The binder, a nanobody, covers a surface of the CRISPR-associated endoribonuclease Cas2 from Campylobacterales that consists mainly of a helix, a strand and the acidic loop between them.

Target sequence: MGKYLITYDISDEKRVVRFAKKLEKLAMRLQYSVFYIECVKKELIEIECLIDEMINVEEDDVRIYQIKDSVYTLGKAYEIDEIFLN

Starting nanobody: QVQLVESGGGSVQAGGSLRLSCAASGSIDSIFYLGWFRQAPGKEREGVAALNVNTGKTYYANSVKGRFTVSLDNAKNTVYLQMNSLKPEDTALYYCAASNIYVSQKSIFKDYDYWGQGTQVTVSA

A model of the two together, with the target as the first chain:
Amino acid sequence: MGKYLITYDISDEKRVVRFAKKLEKLAMRLQYSVFYIECVKKELIEIECLIDEMINVEEDDVRIYQIKDSVYTLGKAYEIDEIFLN
Amino acid sequence: QVQLVESGGGSVQAGGSLRLSCAASGSIDSIFYLGWFRQAPGKEREGVAALNVNTGKTYYANSVKGRFTVSLDNAKNTVYLQMNSLKPEDTALYYCAASNIYVSQKSIFKDYDYWGQGTQVTVSA
């Protein structure tokens, strides 16, 4: 079981909407182009394959980072901050 | 906290073959890519080949497509670079590298944080 951030910059307006809708079914949206997921390796591999199928390799930038430690949050009162608290 | 150790470099005549090996150890469960880079004297370091350790997908620089093959032995945590039909232009210091970030293909040779010390490949005419 691992913790991952998925970030993206997808140029095509229709492709970015479709991509985000797929991710919303699998992960928690933290910001416009940032999603969070906890998953096992098999699920991570499936997500990597999905991304490879959906993006335009010449135009799009998608990244996955693993979170290993607690994250630092500032301030107060927003759901995104509460998600990052460990 | 990934350690990478290359071996297999050496001298060969043009048209020959070499196989480079890179043994990976440490926190390797976090790695998305293992790759090979090279740097010739007076040139910038360039990506040669990379492998996604989760999907098995491979990536090659145009200059080596059809001649070089990257592969992974999961049981030994060792990535290989089979270099065939070698040319004098392939002469360089070859580095093994690892990335803990998944990236789209256009960035496949960027953002590598773990590096071996390199192994010299020399191809004589």
């Amino acid at each position: 079981m691992g913790k991952y951030l998925i970030t993206y910059d997808i140029s095509d307006e229709k492709r970015v909407v479709r991509f985000a809708k797929k991710l919303e079914k699998l992960a928690m949206r933290l910001q416009y182009s940032v999603f969070y997921i906890e998953c096992v390796k098999k699920e991570l591999i499936e997500i990597e394959c999905l991304i490879d199928e959906m993006i335009n390799v010449e135009e799009d930038d998608v990244r996955i980072y693993q979170i290993k430690d607690s994250v630092y949050t500032l301030g107060k009162a927003y759901e995104i901050d509460e998600i990052f608290l460990n | 906290q990934v350690q990478l150790v290359e071996s297999g470099g050496g001298s060969v005549q043009a048209g020959g073959s070499l196989r480079l090996s890179c043994a990976a150890s440490g926190s390797i469960d976090s790695i998305f890519y293992l790759g090979w880079f090279r740097q010739a004297p007076g040139k910038e370091r360039e990506g040669v080949a990379a492998l996604n350790v989760n999907t098995g997908k491979t990536y090659y620089a145009n200059s080596v497509k059809g001649r070089f093959t990257v592969s992974l032995d999961n049981a030994k945590n060792t990535v290989y670079l089979q270099m065939n039909s070698l040319k004098p232009e392939d002469t360089a210091l070859y580095y093994c590298a690892a990335s803990n970030i998944y990236v789209s293909q256009k960035s496949i040779f960027k953002d590598y944080d773990y590096w071996g010390q390199g192994t010299q490949v020399t191809v004589s005419a």

Residues are numbered sequentially along each chain, without an antibody numbering scheme. All structures and binding outcomes here are computed, and none has been checked by experiment.

At the start, the binder's F32 (CDR1), N52 and N54 (CDR2) gather around E48 on the target helix. In CDR3, Y102 and S104 pair backbone to backbone with the target strand, while V103 and D111 meet target R63. Each round edits the best design so far, initially this one.

Round 1. If V53T+N100E+Q105D were adopted, would it be worth keeping?

Prediction: No, binding declines. In CDR3, N100E trades a faint touch on target I64 for a salt bridge with target K68. D105 still rests on target V57 but brings its negative charge near target D52. Position 53, in CDR2, has no steady contact either way. The edits' separate effects are unknown, but a new salt bridge is evidently no guarantee of progress.

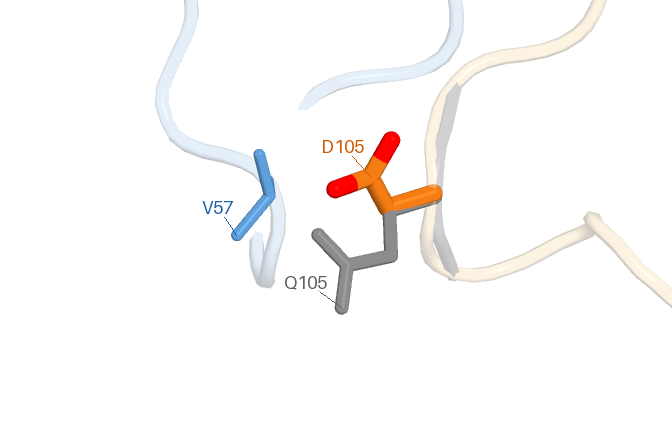
Q105D beside target V57, with the old side chain gray, the new one orange and the target blue. Here and below, any dashes link polar atoms that lie close in one sampled model; the description keeps to bonds found in a majority of the models.

Round 2. Would V103A make this nanobody worse at binding, or better?

Prediction: Worse. Valine lies against target R63, whereas alanine only grazes target V62 and R63. The two lost methyl groups probably help cover the arginine's hydrocarbon stem.

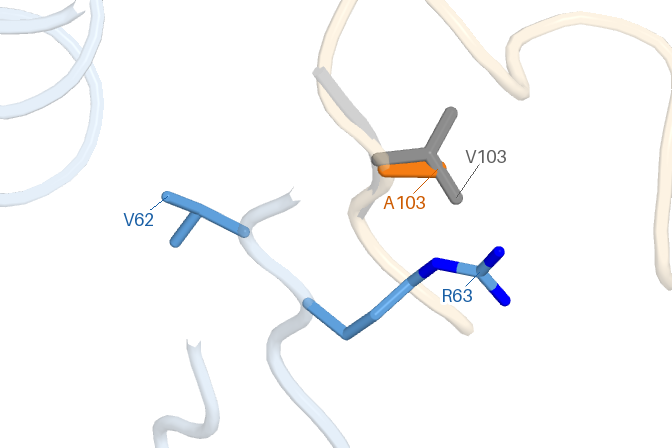
V103A with target V62 and R63.

Round 3. Y102W+V103W+K106R binds about as well as the best design so far: true or false?

Prediction: False; it binds far worse. W102 keeps the backbone pairing but hydrogen bonds to target E48 instead of D52. W103 stays against target R63, and R106, replacing a loosely placed lysine, forms a salt bridge with target E58. Losses include binder D111's salt bridge to target R63. Two bulky rings may unsettle CDR3, though no edit is isolated.

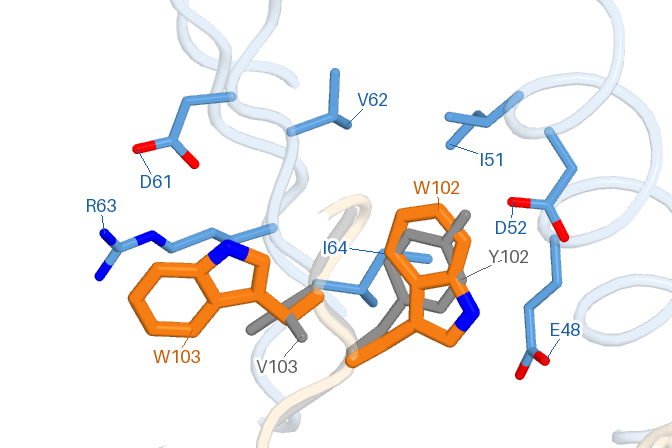
Y102W+V103W among target residues including E48, D52 and R63.

Round 4. Would S30Y+N54T+Y102E be worth adopting?

Prediction: No, binding falls sharply, and the binder cannot be placed reliably. All three original side chains hydrogen bond to the target: S30 to Q66 and K68, N54 to E48, and Y102 to D52. Replacing a well-packed ring with a carboxylate between two acids is one plausible cause.

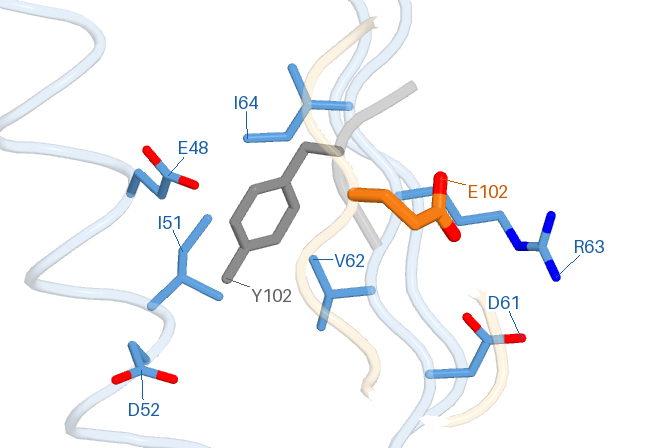
Y102E with target residues including E48, I51, D52 and I64.

Round 5. Would N52H weaken binding or strengthen it?

Prediction: Weaken it greatly. Histidine keeps the hydrogen bond to target E48 and adds packing there, but binder Y102 loses its packing on target V62. The larger side chain may disturb how the neighboring loop sits.

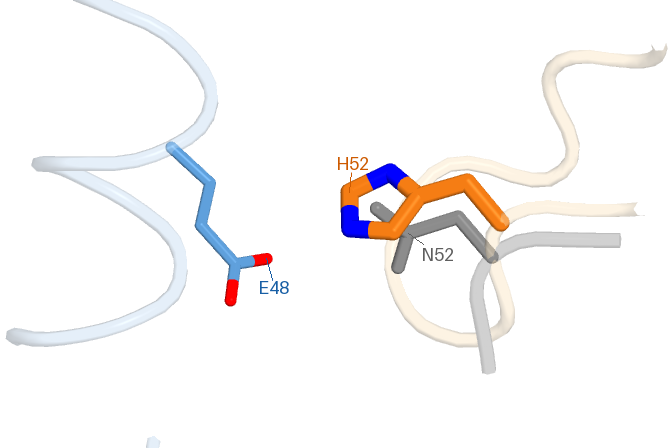
N52H beside target E48.

Round 6. S104Y leaves binding about the same: true or false?

Prediction: False; binding is weaker. Tyrosine keeps the backbone pairing with target V62 and spreads over target V57, D60 and D61. Serine's hydrogen bond to the target D60 backbone disappears, and binder Y102 again comes off target V62. A small residue seems to fit better here.

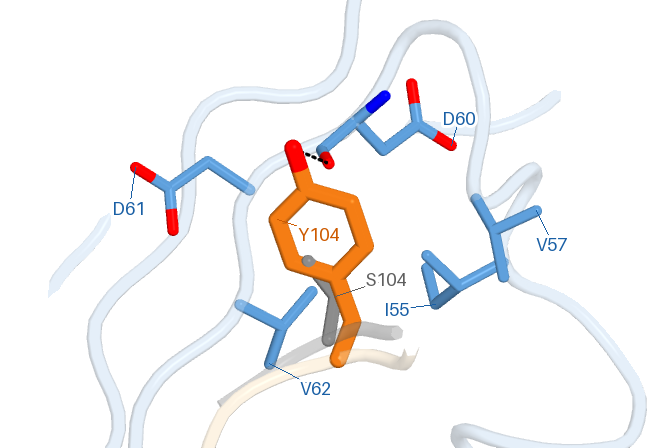
S104Y with target I55, V57, D60, D61 and V62.

Round 7. If F32W+K57H+V103M were made, would it deserve to stay?

Prediction: No, binding drops. W32 adds packing on target Y4 and a hydrogen bond to target E48, but M103 only brushes target R63, where valine packs. Binder position 57, in CDR2, remains at the fringe of target D52. Looser contact with the arginine may contribute, as in round 2.

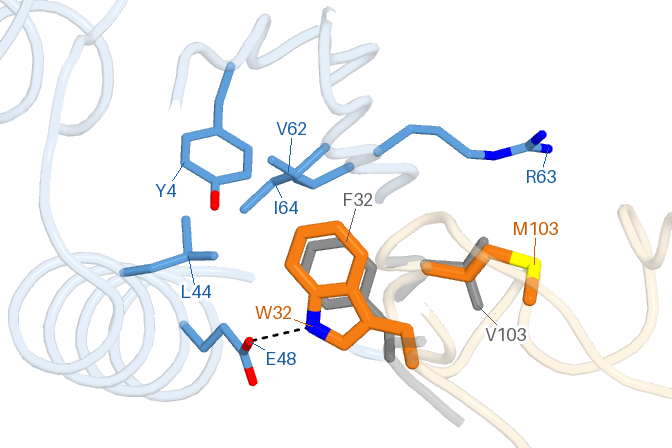
F32W+V103M with target residues including Y4, E48 and R63.

Round 8. Would K110E make the nanobody a worse binder or a better one?

Prediction: Better. This CDR3 lysine has no steady partner, while glutamate forms a salt bridge with target R63, joining binder D111. Reversing the charge likely suits this positive spot on a largely acidic surface. K110E is carried forward.

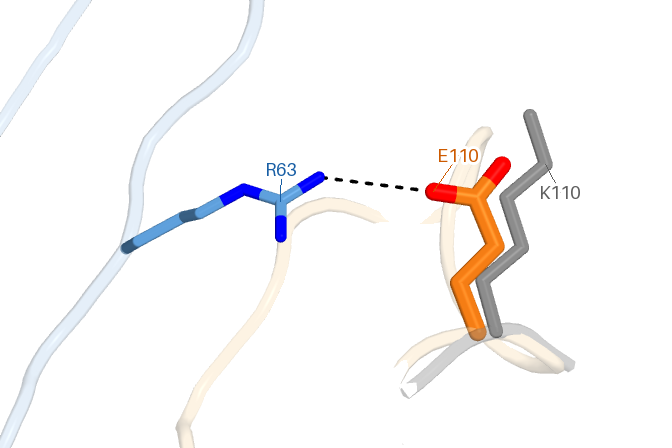
K110E beside target R63.

Round 9. Q105D+I108F+Y112F and the best design so far bind about equally: true or false?

Prediction: False; the variant binds better. D105 rests on target V57 as glutamine does, and neither new CDR3 phenylalanine steadily touches the target. Binder S104 gains packing on target I55 and V62 while losing its bond to the target D60 backbone. The loop may settle differently, but no single edit can take the credit. All three are carried forward.

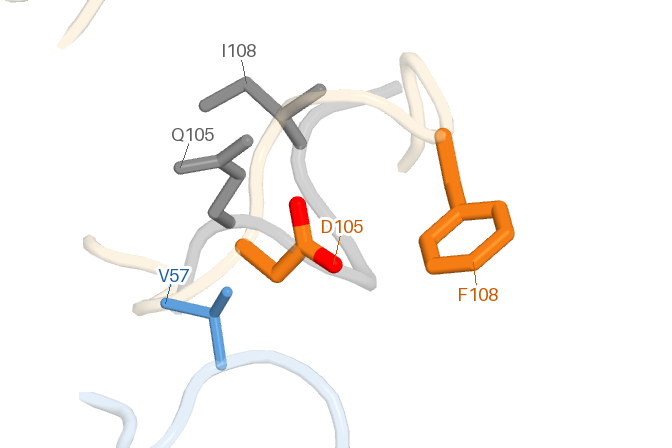
Q105D+I108F with target V57.

Round 10. Would N100D+V103G+E110D be worth keeping?

Prediction: No, binding declines steeply, with no dependable model of the complex. Beforehand, binder V103 packs against target R63, while binder N100 and E110 only skim the target. Glycine removes that packing side chain and may loosen CDR3, although the two aspartates could also matter.

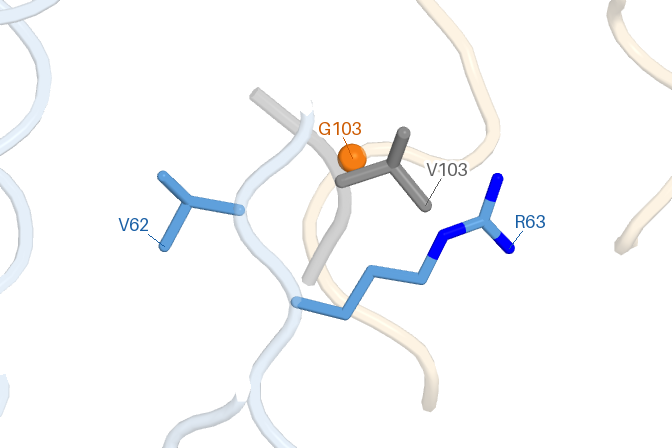
V103G laid onto the earlier design's pose, with target V62 and R63.

Round 11. Would F32I hurt binding or help it?

Prediction: Hurt it badly. Phenylalanine spans target L44, E48 and I64, whereas isoleucine scarcely reaches even E48. Being hydrophobic is apparently not enough without the ring's length and flat face.

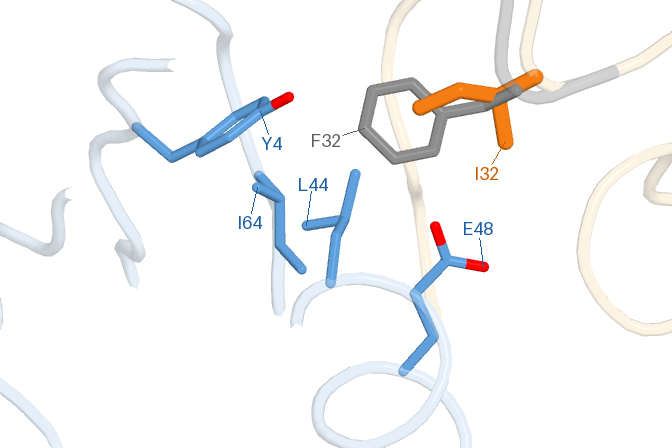
F32I with target Y4, L44, E48 and I64.

Round 12. N54D+V103F+S104T makes little difference to binding: true or false?

Prediction: False; binding is much weaker, and the binder's placement is uncertain. Binder N54 packs on target I45 and hydrogen bonds to target E48, which aspartate would be expected to repel. The other edits add bulk against target R63 and V62, so the cause remains open.

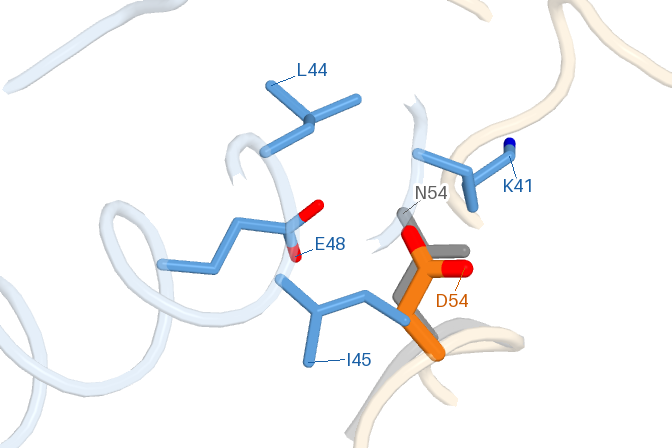
N54D laid onto the earlier design's pose, with target K41, L44, I45 and E48.

Round 13. If T55V+Y102W+V103Q were adopted, would it pay off?

Prediction: No, binding declines. Binder position 55 still only grazes the target helix, and Q103 keeps the packing on target R63. W102 again moves its hydrogen bond from target D52 to E48. Both tryptophan variants at this position fare worse, suggesting a preference for tyrosine, though both carry other edits.

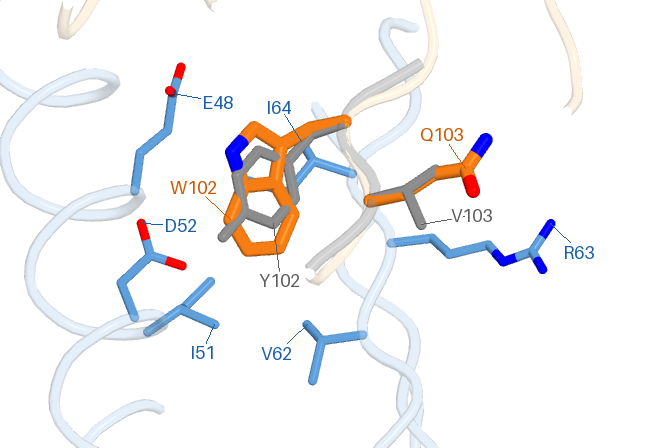
Y102W+V103Q with target residues including E48, D52 and R63.

Round 14. Would D105E leave binding worse or better?

Prediction: Worse. Aspartate sits against target V57, while glutamate hardly meets it. Since the charge is unchanged, the extra methylene probably spoils the fit.

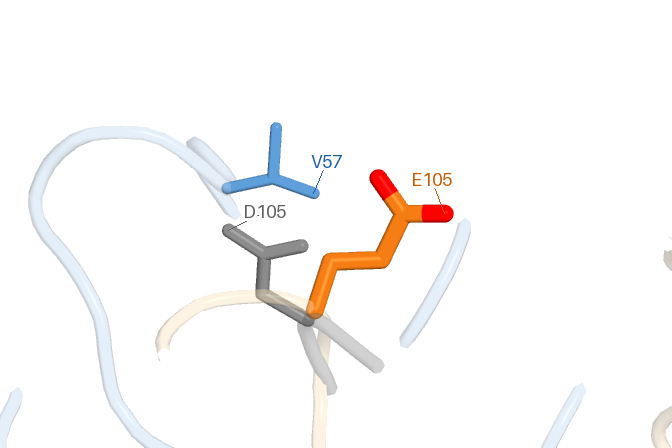
D105E beside target V57.

Round 15. Y33R binds about as well as the best design so far: true or false?

Prediction: False; it binds better. Neither residue at this CDR1 position has a steady target contact. Elsewhere, binder S30 gains a hydrogen bond to target Q66, and binder F32 shifts from target I64 to Y4. Target D52, however, loses its bond to binder Y102 and now lies near the like charge of binder D105. These mixed changes do not explain the gain, though longer-range attraction to the acidic surface might. Y33R is carried forward.

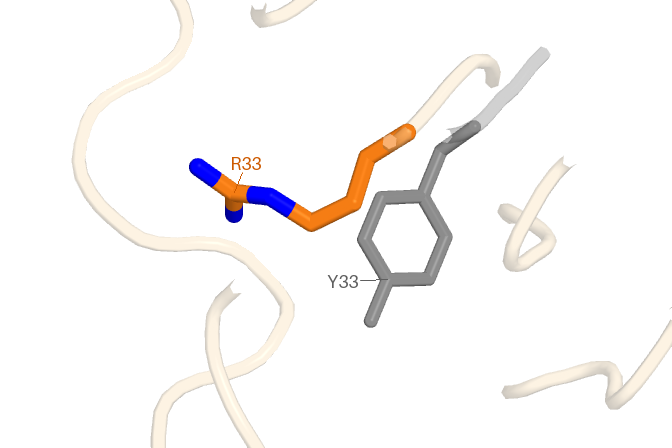
Y33R, with no target residue near enough to be drawn.

Round 16. Would N52F be an edit to keep?

Prediction: No, binding suffers greatly. Phenylalanine cannot make asparagine's hydrogen bond to target E48 and finds no steady contact of its own. Binder Y102 also loses packing on target V62 and R63, and a new salt bridge from binder K57 to target D52 does not compensate. As with histidine, a ring seems too large here.

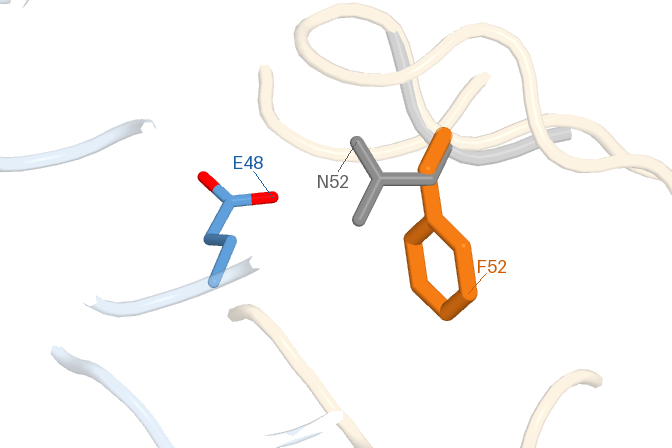
N52F beside target E48.

Round 17. Would K57Y make binding weaker or stronger?

Prediction: Much weaker. Tyrosine, like lysine, only brushes target D52. Binder Y102 regains its bond to that aspartate, but binder K106 loses packing on target E58, and binder S107 loses a hydrogen bond to target D61. The harm may be indirect; the contacts do not explain its size.

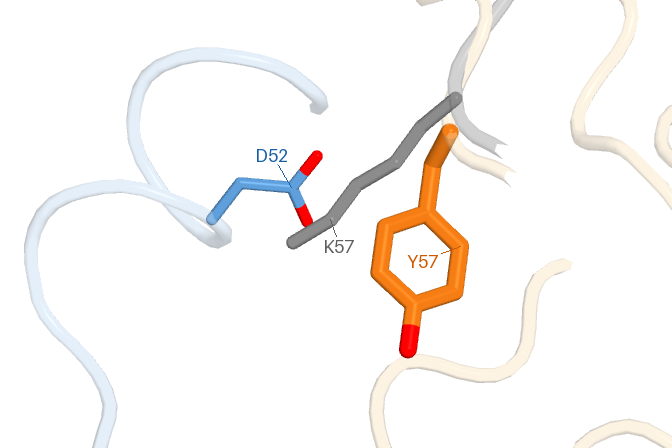
K57Y beside target D52.

Round 18. K57H roughly matches the best design so far in binding: true or false?

Prediction: False; it binds far worse. Histidine packs against target D52 and hydrogen bonds to it, a closer contact than lysine makes, yet binder S107 again loses target D61. Both replacements remove a positive charge near an acidic patch, which may matter more than direct contact.

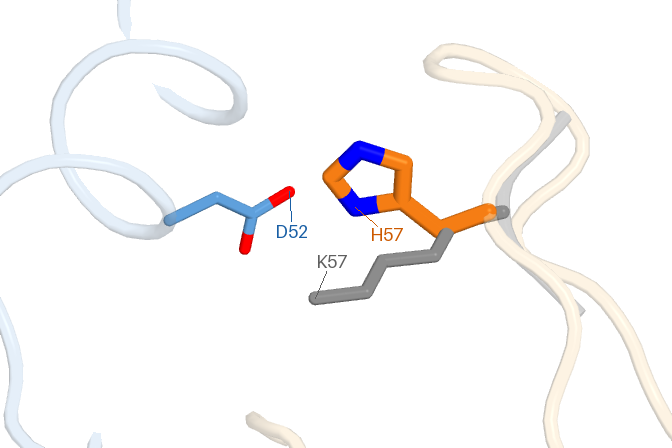
K57H beside target D52.

The best design overall carries Y33R+Q105D+I108F+K110E+Y112F. It is predicted to bind far better than the start, with a confidently modelled interface.

Final sequence: QVQLVESGGGSVQAGGSLRLSCAASGSIDSIFRLGWFRQAPGKEREGVAALNVNTGKTYYANSVKGRFTVSLDNAKNTVYLQMNSLKPEDTALYYCAASNIYVSDKSFFEDFDYWGQGTQVTVSA

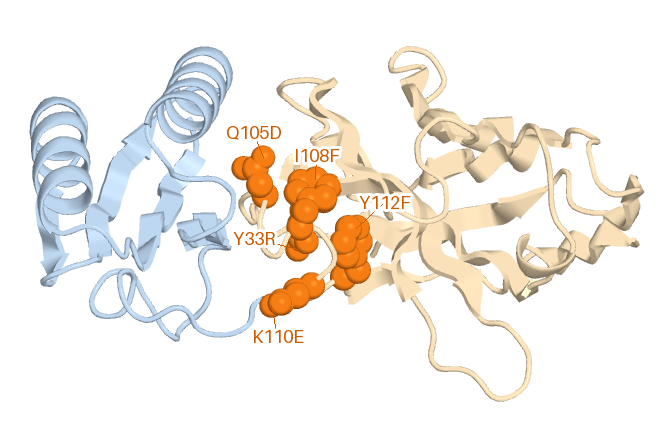
The final complex, with the target pale blue, the binder pale orange and side chains that differ from the start as orange spheres.

Along the target helix, the predictions favor an aromatic F32 and the compact, neutral hydrogen bonders N52 and N54 around target E48. Along the target strand, they favor backbone pairing through Y102 and a small S104, with the tyrosine ring spanning helix and strand. Target R63 is best served by valine at binder position 103 and the acids E110 and D111, while binder S30 hydrogen bonds to target Q66 and K68. The predictions also prefer aspartate to glutamate at binder position 105, and positive side chains at 33 and 57 despite their scant contact.

On the binder, they argue against rings at 52, 57 or 104, losing the ring at 32, and shrinking 103. Less certainly, because these edits come in combinations, they discourage acids at 54 or 102 and tryptophan at 102. Extra contacts at an edited residue often accompany weaker predicted binding, so judge each edit across the whole interface.